# Changes to a nanobody against archaeal SRP19

The nanobody covered a surface of the archaeal signal recognition particle 19 kDa protein (SRP19) made up of a hydrophobic patch on its strands, the neighbouring N-terminal segment and a rim of charged side chains. All structures and changes in binding described here were computed, and none was measured.

Target sequence: MRDHSKWVIWPEYLDARRSRKEGRRVPLNLAIPKPTIKEIIKSAKMLDLNPVYVEDKKYPKNWWASKGLVLVDKKASKEKILKMIAQKIRELRST

Starting nanobody, 121 residues: QVQLQESGGGLEQPGGSLRLSCATSGVPVSRLIVGWYRQAPGKQRELVATFYPRGMTDYADFVEGRFTISRDNAKNTVYLQMNGLRPEDTAVYYCHAVLKLGGSDGVEQYWGQGTQVTVSS

Modelled complex:
């Protein structure tokens, strides 16, 4: 059965180097420069959001820099989830 | 389009074993990210294990090496081998599949109907 139980999280949603027109969806003071898929997955796991990584087939040669997306549980609004993930990544980078 | 059917649940004793099956149809299973989730009464659904198209696997910490996810491409089926069962493993187990559509941000997600696993003392 087709389902929409997870939010799609693109790294650019959290990226401090992007304007909102370029895809950022969190306030600049919460955003992080160059967020990685690994950081999003680790943060989502710590928040109990059951992340699933979806690789971008357009860029399979460059897995270390590859784009992709992360699916996370809809445990809150997408805006709240994005802010929580961004804050968690900031915490991870400061330790 | 993609359909998932779980089977293999049942009643088991602590320390026992069960093998869950997720039969897939509509696309080759090798194109799917397939996961097992579980939900106990009154609790949130939680991810148990994931099998990625290229063969990588991932497990929740609570699995503690007791469960193994595997894929049989010829049978278009993903399995969860559950060993060392404990009462806290009692839940409905759901198969979940993700299909990445080409070219865009298109992602389709699918759930099965669930299979009950009960572990009683």
């Amino acid at each position: 059965m087709r389902d929409h139980s997870k939010w799609v999280i693109w790294p650019e949603y959290l990226d401090a180097r992007r304007s909102r027109k370029e895809g950022r969806r969190v306030p600049l003071n919460l955003a992080i420069p160059k967020p990685t898929i690994k950081e999003i997955i680790k943060s989502a796991k710590m928040l109990d959001l059951n992340p699933v990584y979806v690789e971008d087939k357009k860029y399979p040669k460059n897995w270390w820099a590859s784009k992709g997306l992360v699916l996370v549980d809809k445990k809150a609004s997408k805006e709240k989830i994005l802010k929580m993930i961004a804050q968690k990544i900031r915490e991870l980078r400061s330790t | 389009q993609v359909q998932l059917q779980e089977s293999g649940g049942g009643l088991e004793q602590p320390g026992g074993s069960l093998r869950l099956s997720c039969a897939t149809s509509g696309v080759p299973v090798s194109r799917l990210i397939v996961g097992w989730y579980r939900q106990a009464p009154g609790k949130q659904r939680e991810l148990v294990a994931t099998f990625y198209p290229r063969g990588m696997t991932d497990y929740a910490d609570f699995v503690e090496g007791r469960f193994t996810i595997s894929r049989d491409n010829a049978k278009n089926t993903v399995y969860l081998q559950m060993n060392g069962l404990r009462p806290e493993d009692t839940a409905v187990y759901y198969c979940h599949a993700v299909l990445k559509l080409g070219g865009s941000d298109g992602v389709e997600q699918y759930w099965g109907q669930g299979t009950q696993v009960t572990v009683s003392s």

Residues are numbered sequentially along each chain, without an antibody numbering scheme. Each mutant was made from and compared with the parent, meaning the best design up to that point.

## Y52K and V98A

In the binder, Y52 of CDR2 lay against target Y53 and hydrogen-bonded to its backbone, while V98 of CDR3 rested on target L71. Introducing Y52K and V98A decreased the predicted affinity. The mutant could not be placed reliably on the target. Losing an aromatic ring and shrinking a hydrophobic side chain could each have contributed.

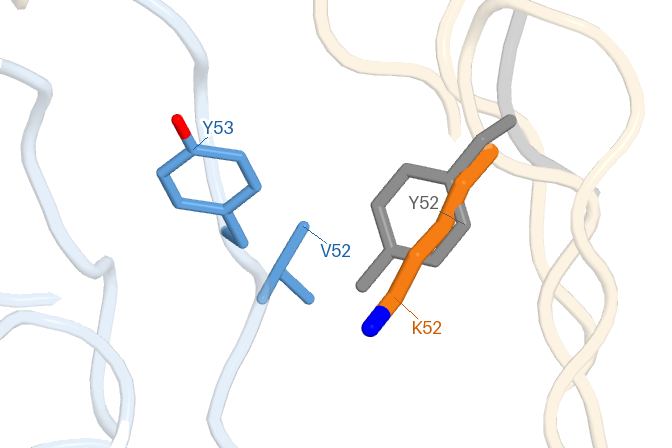
Y52K near target V52 and Y53, with the mutant laid onto the parent's pose, the old side chain gray, the new one orange and target residues blue. Dashes in these pictures mark polar contacts in a single prediction; the text goes by what most predictions agree on, which may be fewer bonds.

## V107T

Binder V107, in CDR3, sat against target L69 and L71. The effect of V107T was to reduce predicted binding, and no dependable pose emerged. Threonine is close to valine in shape, so the likely cost was putting a hydroxyl against leucines that cannot hydrogen-bond to it.

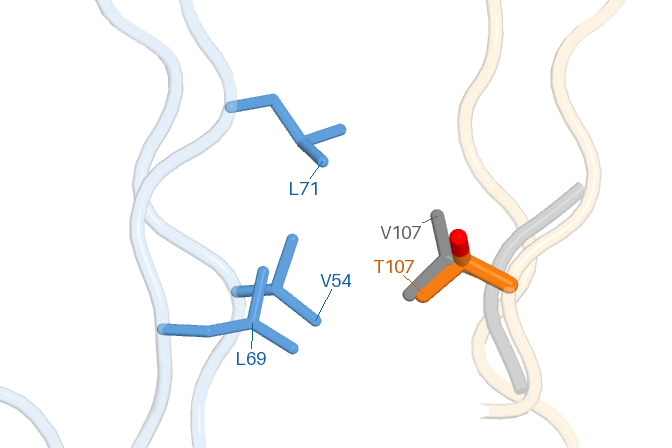
V107T with target V54, L69 and L71.

## Y110F

Y110 of the binder's CDR3 touched target M1 and R2. In silico, the affinity of Y110F was on par with the parent's. Phenylalanine kept these contacts, suggesting that the hydroxyl added little. The change was not kept.

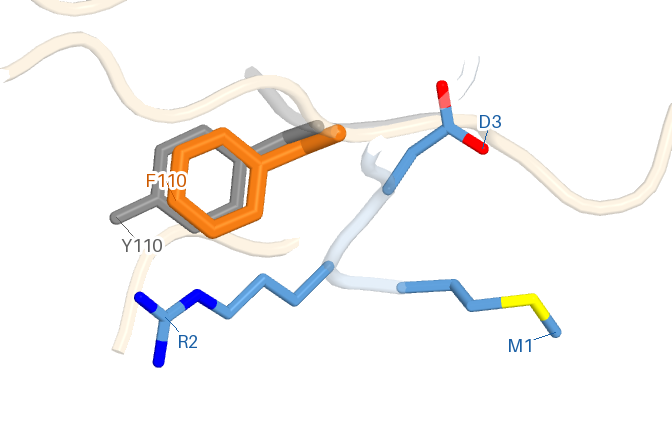
Y110F beside target M1, R2 and D3.

## R54Y

Binder R54, in CDR2, formed a salt bridge with target E55. The computed verdict on R54Y was an impaired binder, and its position on the target was uncertain. Tyrosine has no positive charge to offer the glutamate, which may explain the loss.

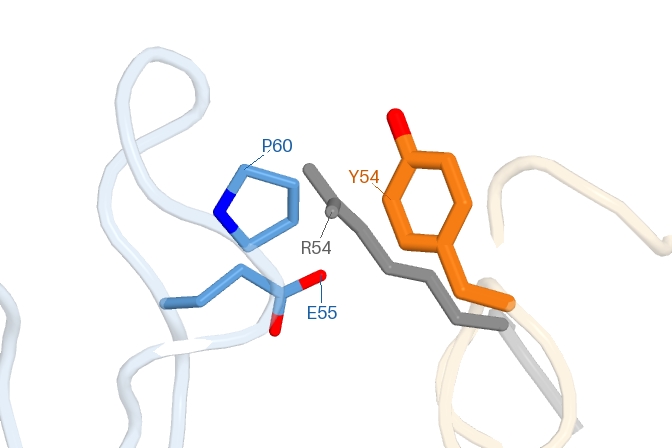
R54Y near target E55 and P60.

## D58W and V98E

The binder's D58, in CDR2, paired with target K45, and its V98 contacted target L71. Making D58W and V98E together lowered the predicted affinity. No convincing complex was found. One change removed a salt bridge and the other brought a charge to a hydrophobic patch, so either could have been responsible.

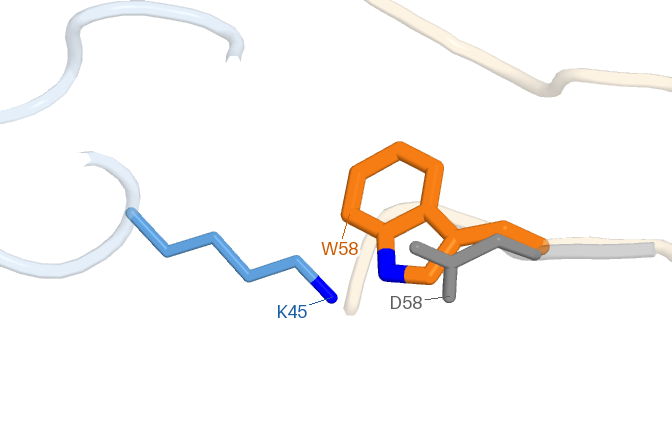
D58W near target K45, with the mutant laid onto the parent's pose.

## Y52R and E108D

Binder Y52 leaned on target Y53, and E108 of CDR3 made a salt bridge with target R2. Relative to the parent, Y52R with E108D weakened modelled binding and left the pose in doubt. Arginine may have been a poor substitute for the ring, or the shorter aspartate may have fallen short of R2.

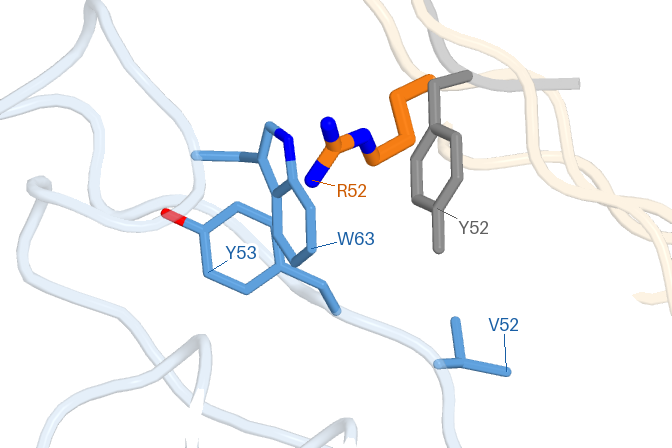
Y52R with target V52, Y53 and W63.

## R54I and D58G

Binder R54 and D58 supplied CDR2's salt bridges, to target E55 and K45 respectively. The computed affinity of the R54I and D58G mutant declined. It found no well-defined placement, plausibly because neither new residue could pair with a charge, though their shares of the loss could not be separated.

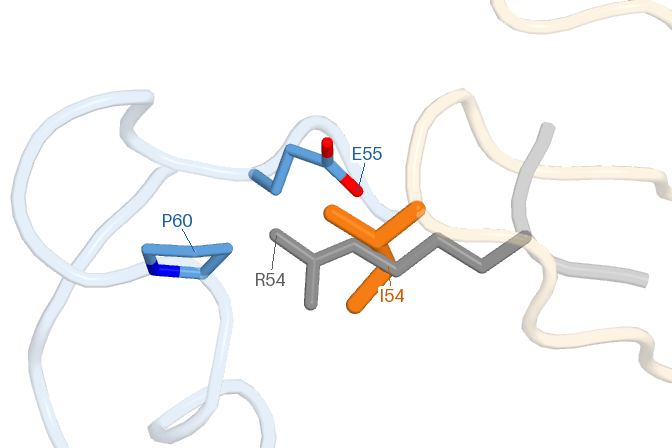
R54I near target E55 and P60.

## V98L and D105N

Within the binder's CDR3, V98 touched target L71 and D105 lay on target W10. The mutant with V98L and D105N was predicted to be an equivalent binder, and the parent stayed. L98 reached target V52 as well as L71, but N105 had no persistent partner and framework Y37 stopped packing against target K6. There seemed to be room for leucine, although gains and losses may have cancelled.

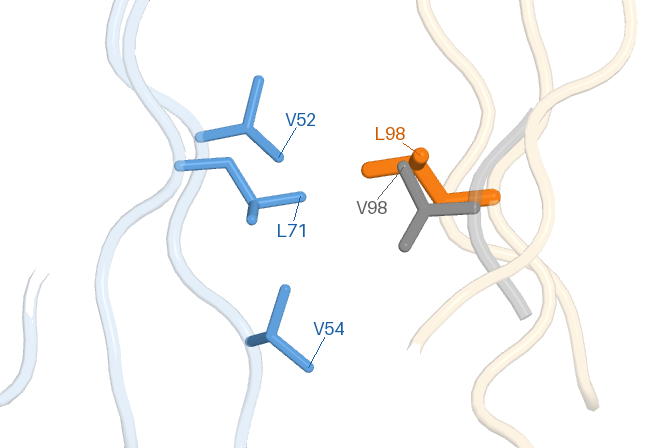
V98L among target V52, V54 and L71.

## D58N

Binder D58 was the partner of target K45. Introducing D58N alone decreased the predicted affinity, and the binding mode became uncertain. Asparagine keeps the size of aspartate but drops its charge, so the salt bridge itself probably mattered. The tryptophan and glycine mutants fitted that reading.

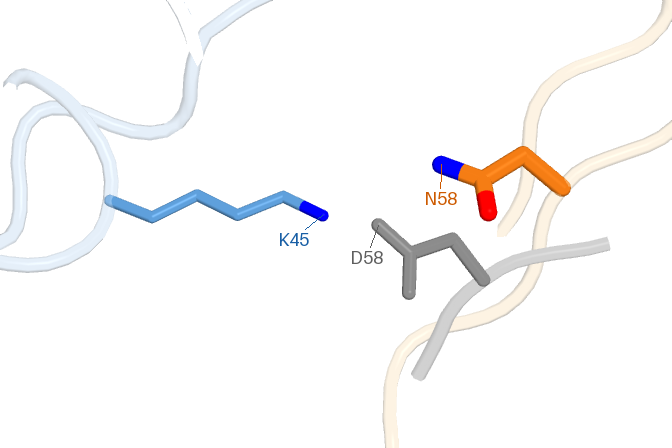
D58N next to target K45.

## Y52A

Binder Y52 met both the side chain and the backbone of target Y53. Trimming it with Y52A reduced predicted binding and gave no trustworthy pose. This single change suggested that the tyrosine was important in itself, as the lysine and arginine mutants had hinted. It did not distinguish the ring's packing from the hydrogen bond.

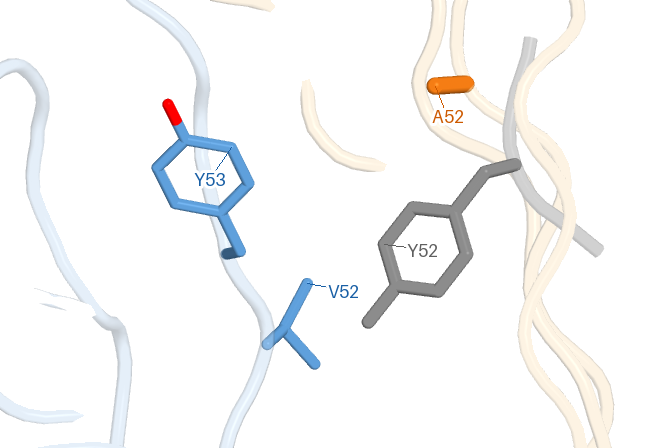
Y52A beside target V52 and Y53.

## D105V and Y110N

The binder's D105 contacted target W10, and its Y110 contacted target M1 and R2. In silico, D105V with Y110N matched the parent's affinity and was not carried forward. Neither new residue held a lasting contact. Binder V107 also slipped off target L71, while framework W111 gained packing against target K6. The original contacts at 105 and 110 were apparently dispensable or readily compensated.

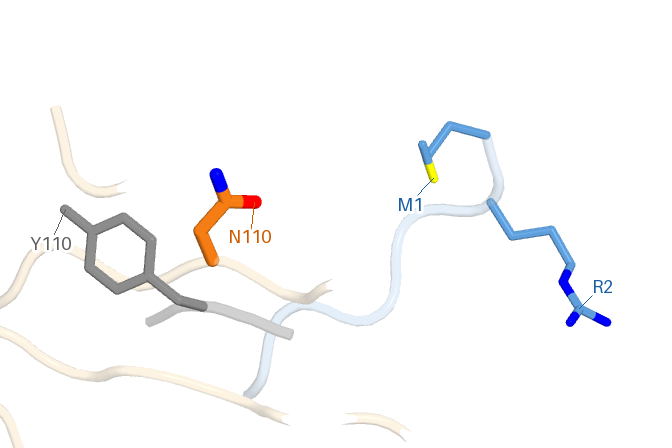
Y110N near target M1 and R2.

## D105R

Binder D105 rested against target W10 without forming a salt bridge. D105R was judged an improved binder in the prediction and became the parent. Arginine kept the W10 contact and formed a salt bridge with target E12. In the framework, R45 packed against and hydrogen-bonded to target H4, and W111 bonded to the H4 backbone, while CDR3's V107 lost target L71. A long cation probably suited a tryptophan with an acid beside it, an advantage unavailable to asparagine or valine.

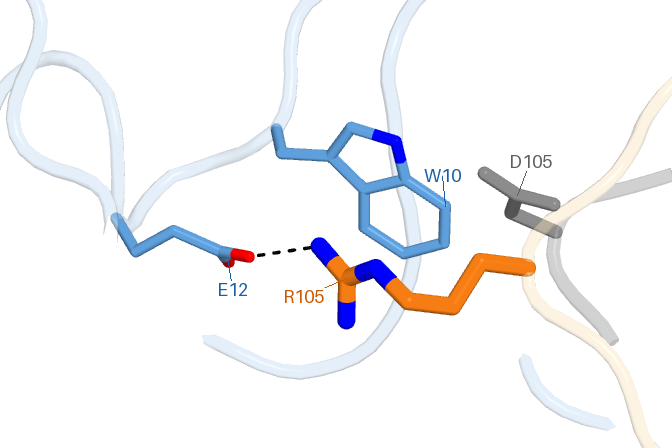
D105R with target W10 and E12.

## G106R

G106, in the binder's CDR3, had no regular contact with the target. Introducing G106R left the predicted affinity essentially unchanged, so it was set aside. The arginine found no partner either. Elsewhere, binder K100 reached target W10 and formed a salt bridge with target D56, while binder R54 came near the like charge of target K57. These shifts may have offset each other.

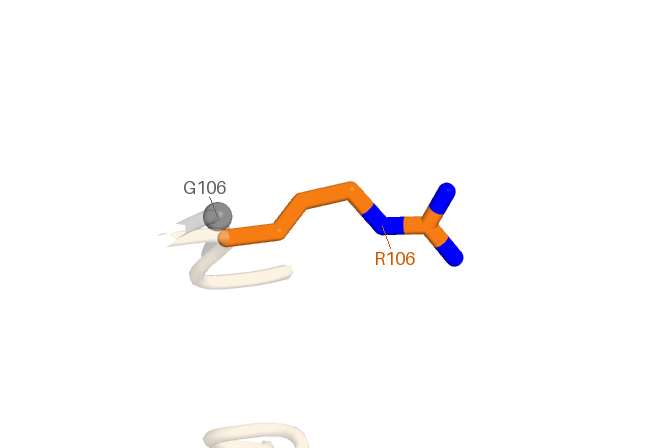
G106R, with no target residue close enough to be drawn.

## Q109D

In this parent, Q109 of the binder's CDR3 packed against target S5 and K6 and hydrogen-bonded to the K6 backbone. Q109D improved predicted binding and was carried forward. Aspartate lay against target D3 instead, with a hydrogen bond between their backbones. Binder V2 gained a backbone bond to target M1, and binder E108 and Y110 packed against target R2 and M1 respectively, while the R45 and W111 contacts with target H4 disappeared. The target's N-terminal segment seemed to have settled differently, and its basic residues may have favored an acid, though D109 formed no salt bridge.

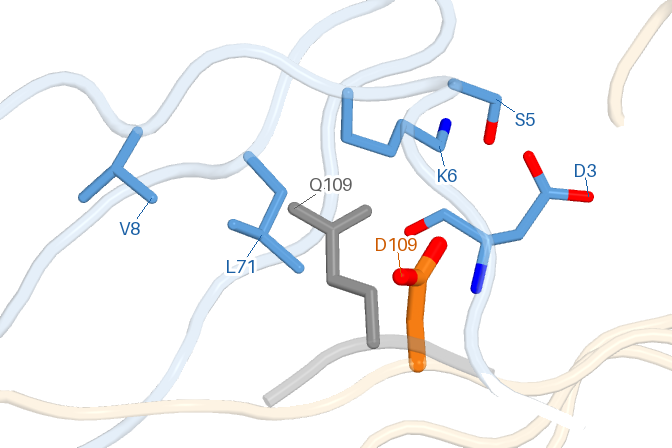
Q109D with target D3, S5, K6, V8 and L71.

## R31E

Binder R31, in CDR1, had been near target K57 in the starting design but made no stable contact in this parent. The computed affinity of R31E was level with the parent's, and the change was dropped. Glutamate did not engage the target either, which probably explains why reversing the charge mattered so little.

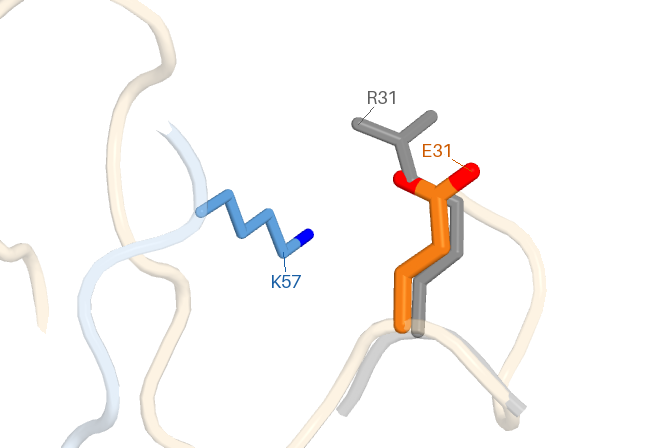
R31E and target K57.

## K100L

K100 of the binder's CDR3 lay against target V54. K100L came out as a severely impaired binder in the prediction. Leucine still touched V54, and the only contact lost was the backbone bond between binder V2 and target M1, which hardly explained so large a drop. Lysine's reach or its charge near target D56 may have mattered.

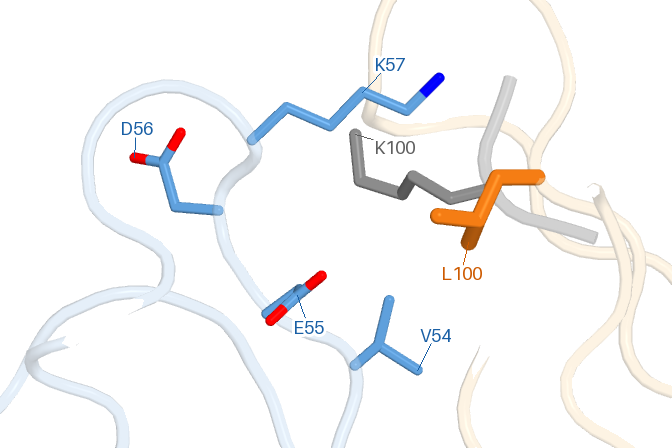
K100L near target V54, E55, D56 and K57.

## R31E and K100L

Binder R31 had no lasting partner, and binder K100 touched target V54. Introducing R31E and K100L together sharply decreased the predicted affinity. E31 stayed unengaged, L100 remained on V54, and the bond from binder V2 to target M1 was again lost. The single mutants pointed to K100L as the cause, with no sign of rescue by R31E.

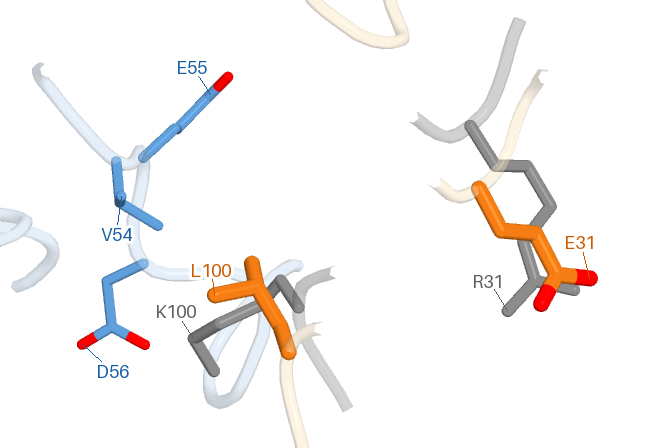
K100L in the mutant that also carried R31E, with target V54, E55 and D56.

## R54D

In this parent, binder R54 rested on target P60 and hydrogen-bonded to its backbone. The effect of R54D was weaker modelled binding. Aspartate made no sustained contact, and binder V2 lost its bond to target M1. Like tyrosine and isoleucine, aspartate lacks arginine's long, positively charged hydrogen-bond donor, which probably suited both the P60 backbone and nearby E55.

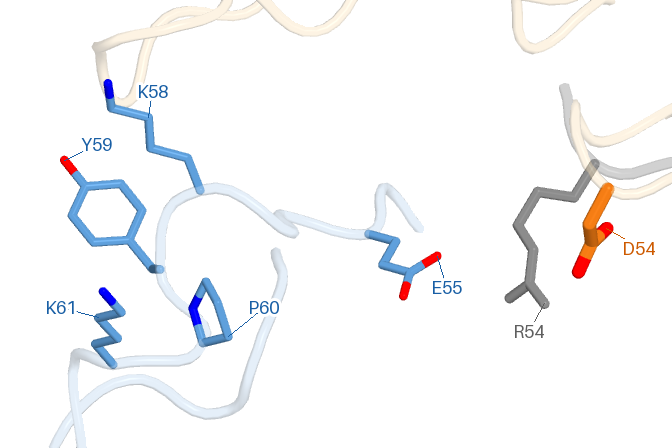
R54D with target E55, K58, Y59, P60 and K61.

## I33V and D109E

Binder I33, in CDR1, touched target V52 and V54, while binder D109 lay against target D3 and shared a backbone hydrogen bond with it. In silico, I33V with D109E improved on the parent's affinity, and both changes were kept. V33 retained only V52. E109 packed against target H4 and K6 and hydrogen-bonded to the S5 side chain and the backbone of S5 and K6. Binder Y37 regained packing on target K6 and binder K100 reached target W10 and L69, while the bond from binder V2 to target M1 was lost. Glutamate's extra length plausibly helped it engage this segment, but neither change was tested alone.

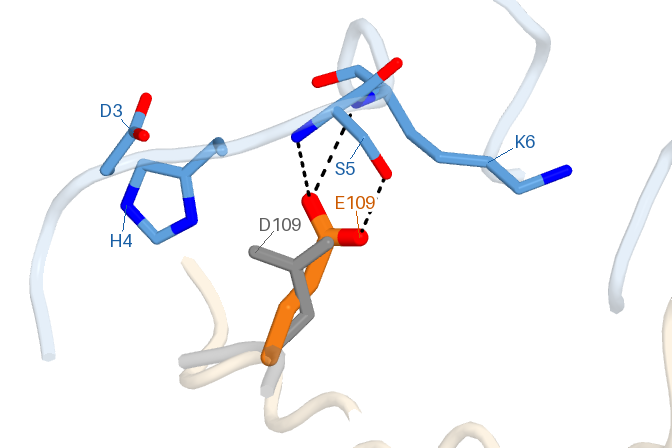
D109E with target D3, H4, S5 and K6.

## The best design and what the target favors

The best design differed from the start by I33V, D105R and Q109E, the last reached by way of aspartate. It was predicted to bind far better than the starting nanobody, with a confidently modelled interface.

Final sequence: QVQLQESGGGLEQPGGSLRLSCATSGVPVSRLVVGWYRQAPGKQRELVATFYPRGMTDYADFVEGRFTISRDNAKNTVYLQMNGLRPEDTAVYYCHAVLKLGGSRGVEEYWGQGTQVTVSS

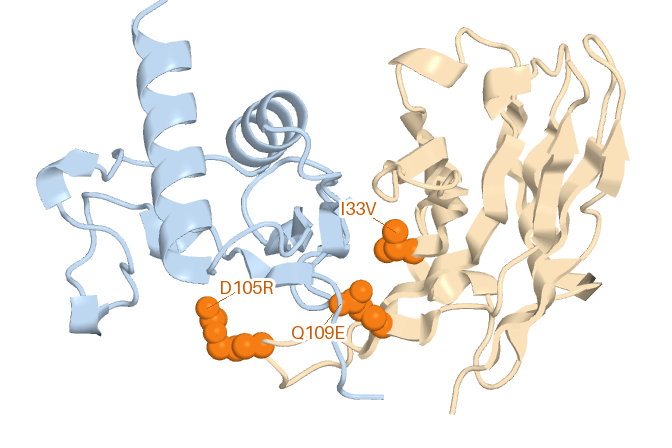
The whole final complex, with the target pale blue, the binder pale orange and side chains that differ from the start as orange spheres.

The predictions favored nonpolar binder side chains over the target's hydrophobic patch: valine at 107 against L69 and L71, valine or leucine at 98 against L71, and valine or isoleucine at 33 against V52. In CDR2 they favored tyrosine at 52 against target Y53 and W63, arginine at 54 for target E55 and P60, and aspartate at 58 for target K45.

In CDR3, the preferred residues were lysine at 100, lying across target W10, V54 and L69, and arginine at 105 for target W10 and E12. An acid was favored at 109, facing the target's N-terminal segment, although glutamate was seen only alongside I33V. Framework Y37, Q44, L47 and W111 also contacted the target but were never varied.

The models argued most strongly against leucine at 100. They also disfavored a polar residue at 107, removal of the tyrosine at 52, and loss of the charge at 54 or 58. Binder positions 31, 106 and 110 tolerated the changes tried, with no predicted gain.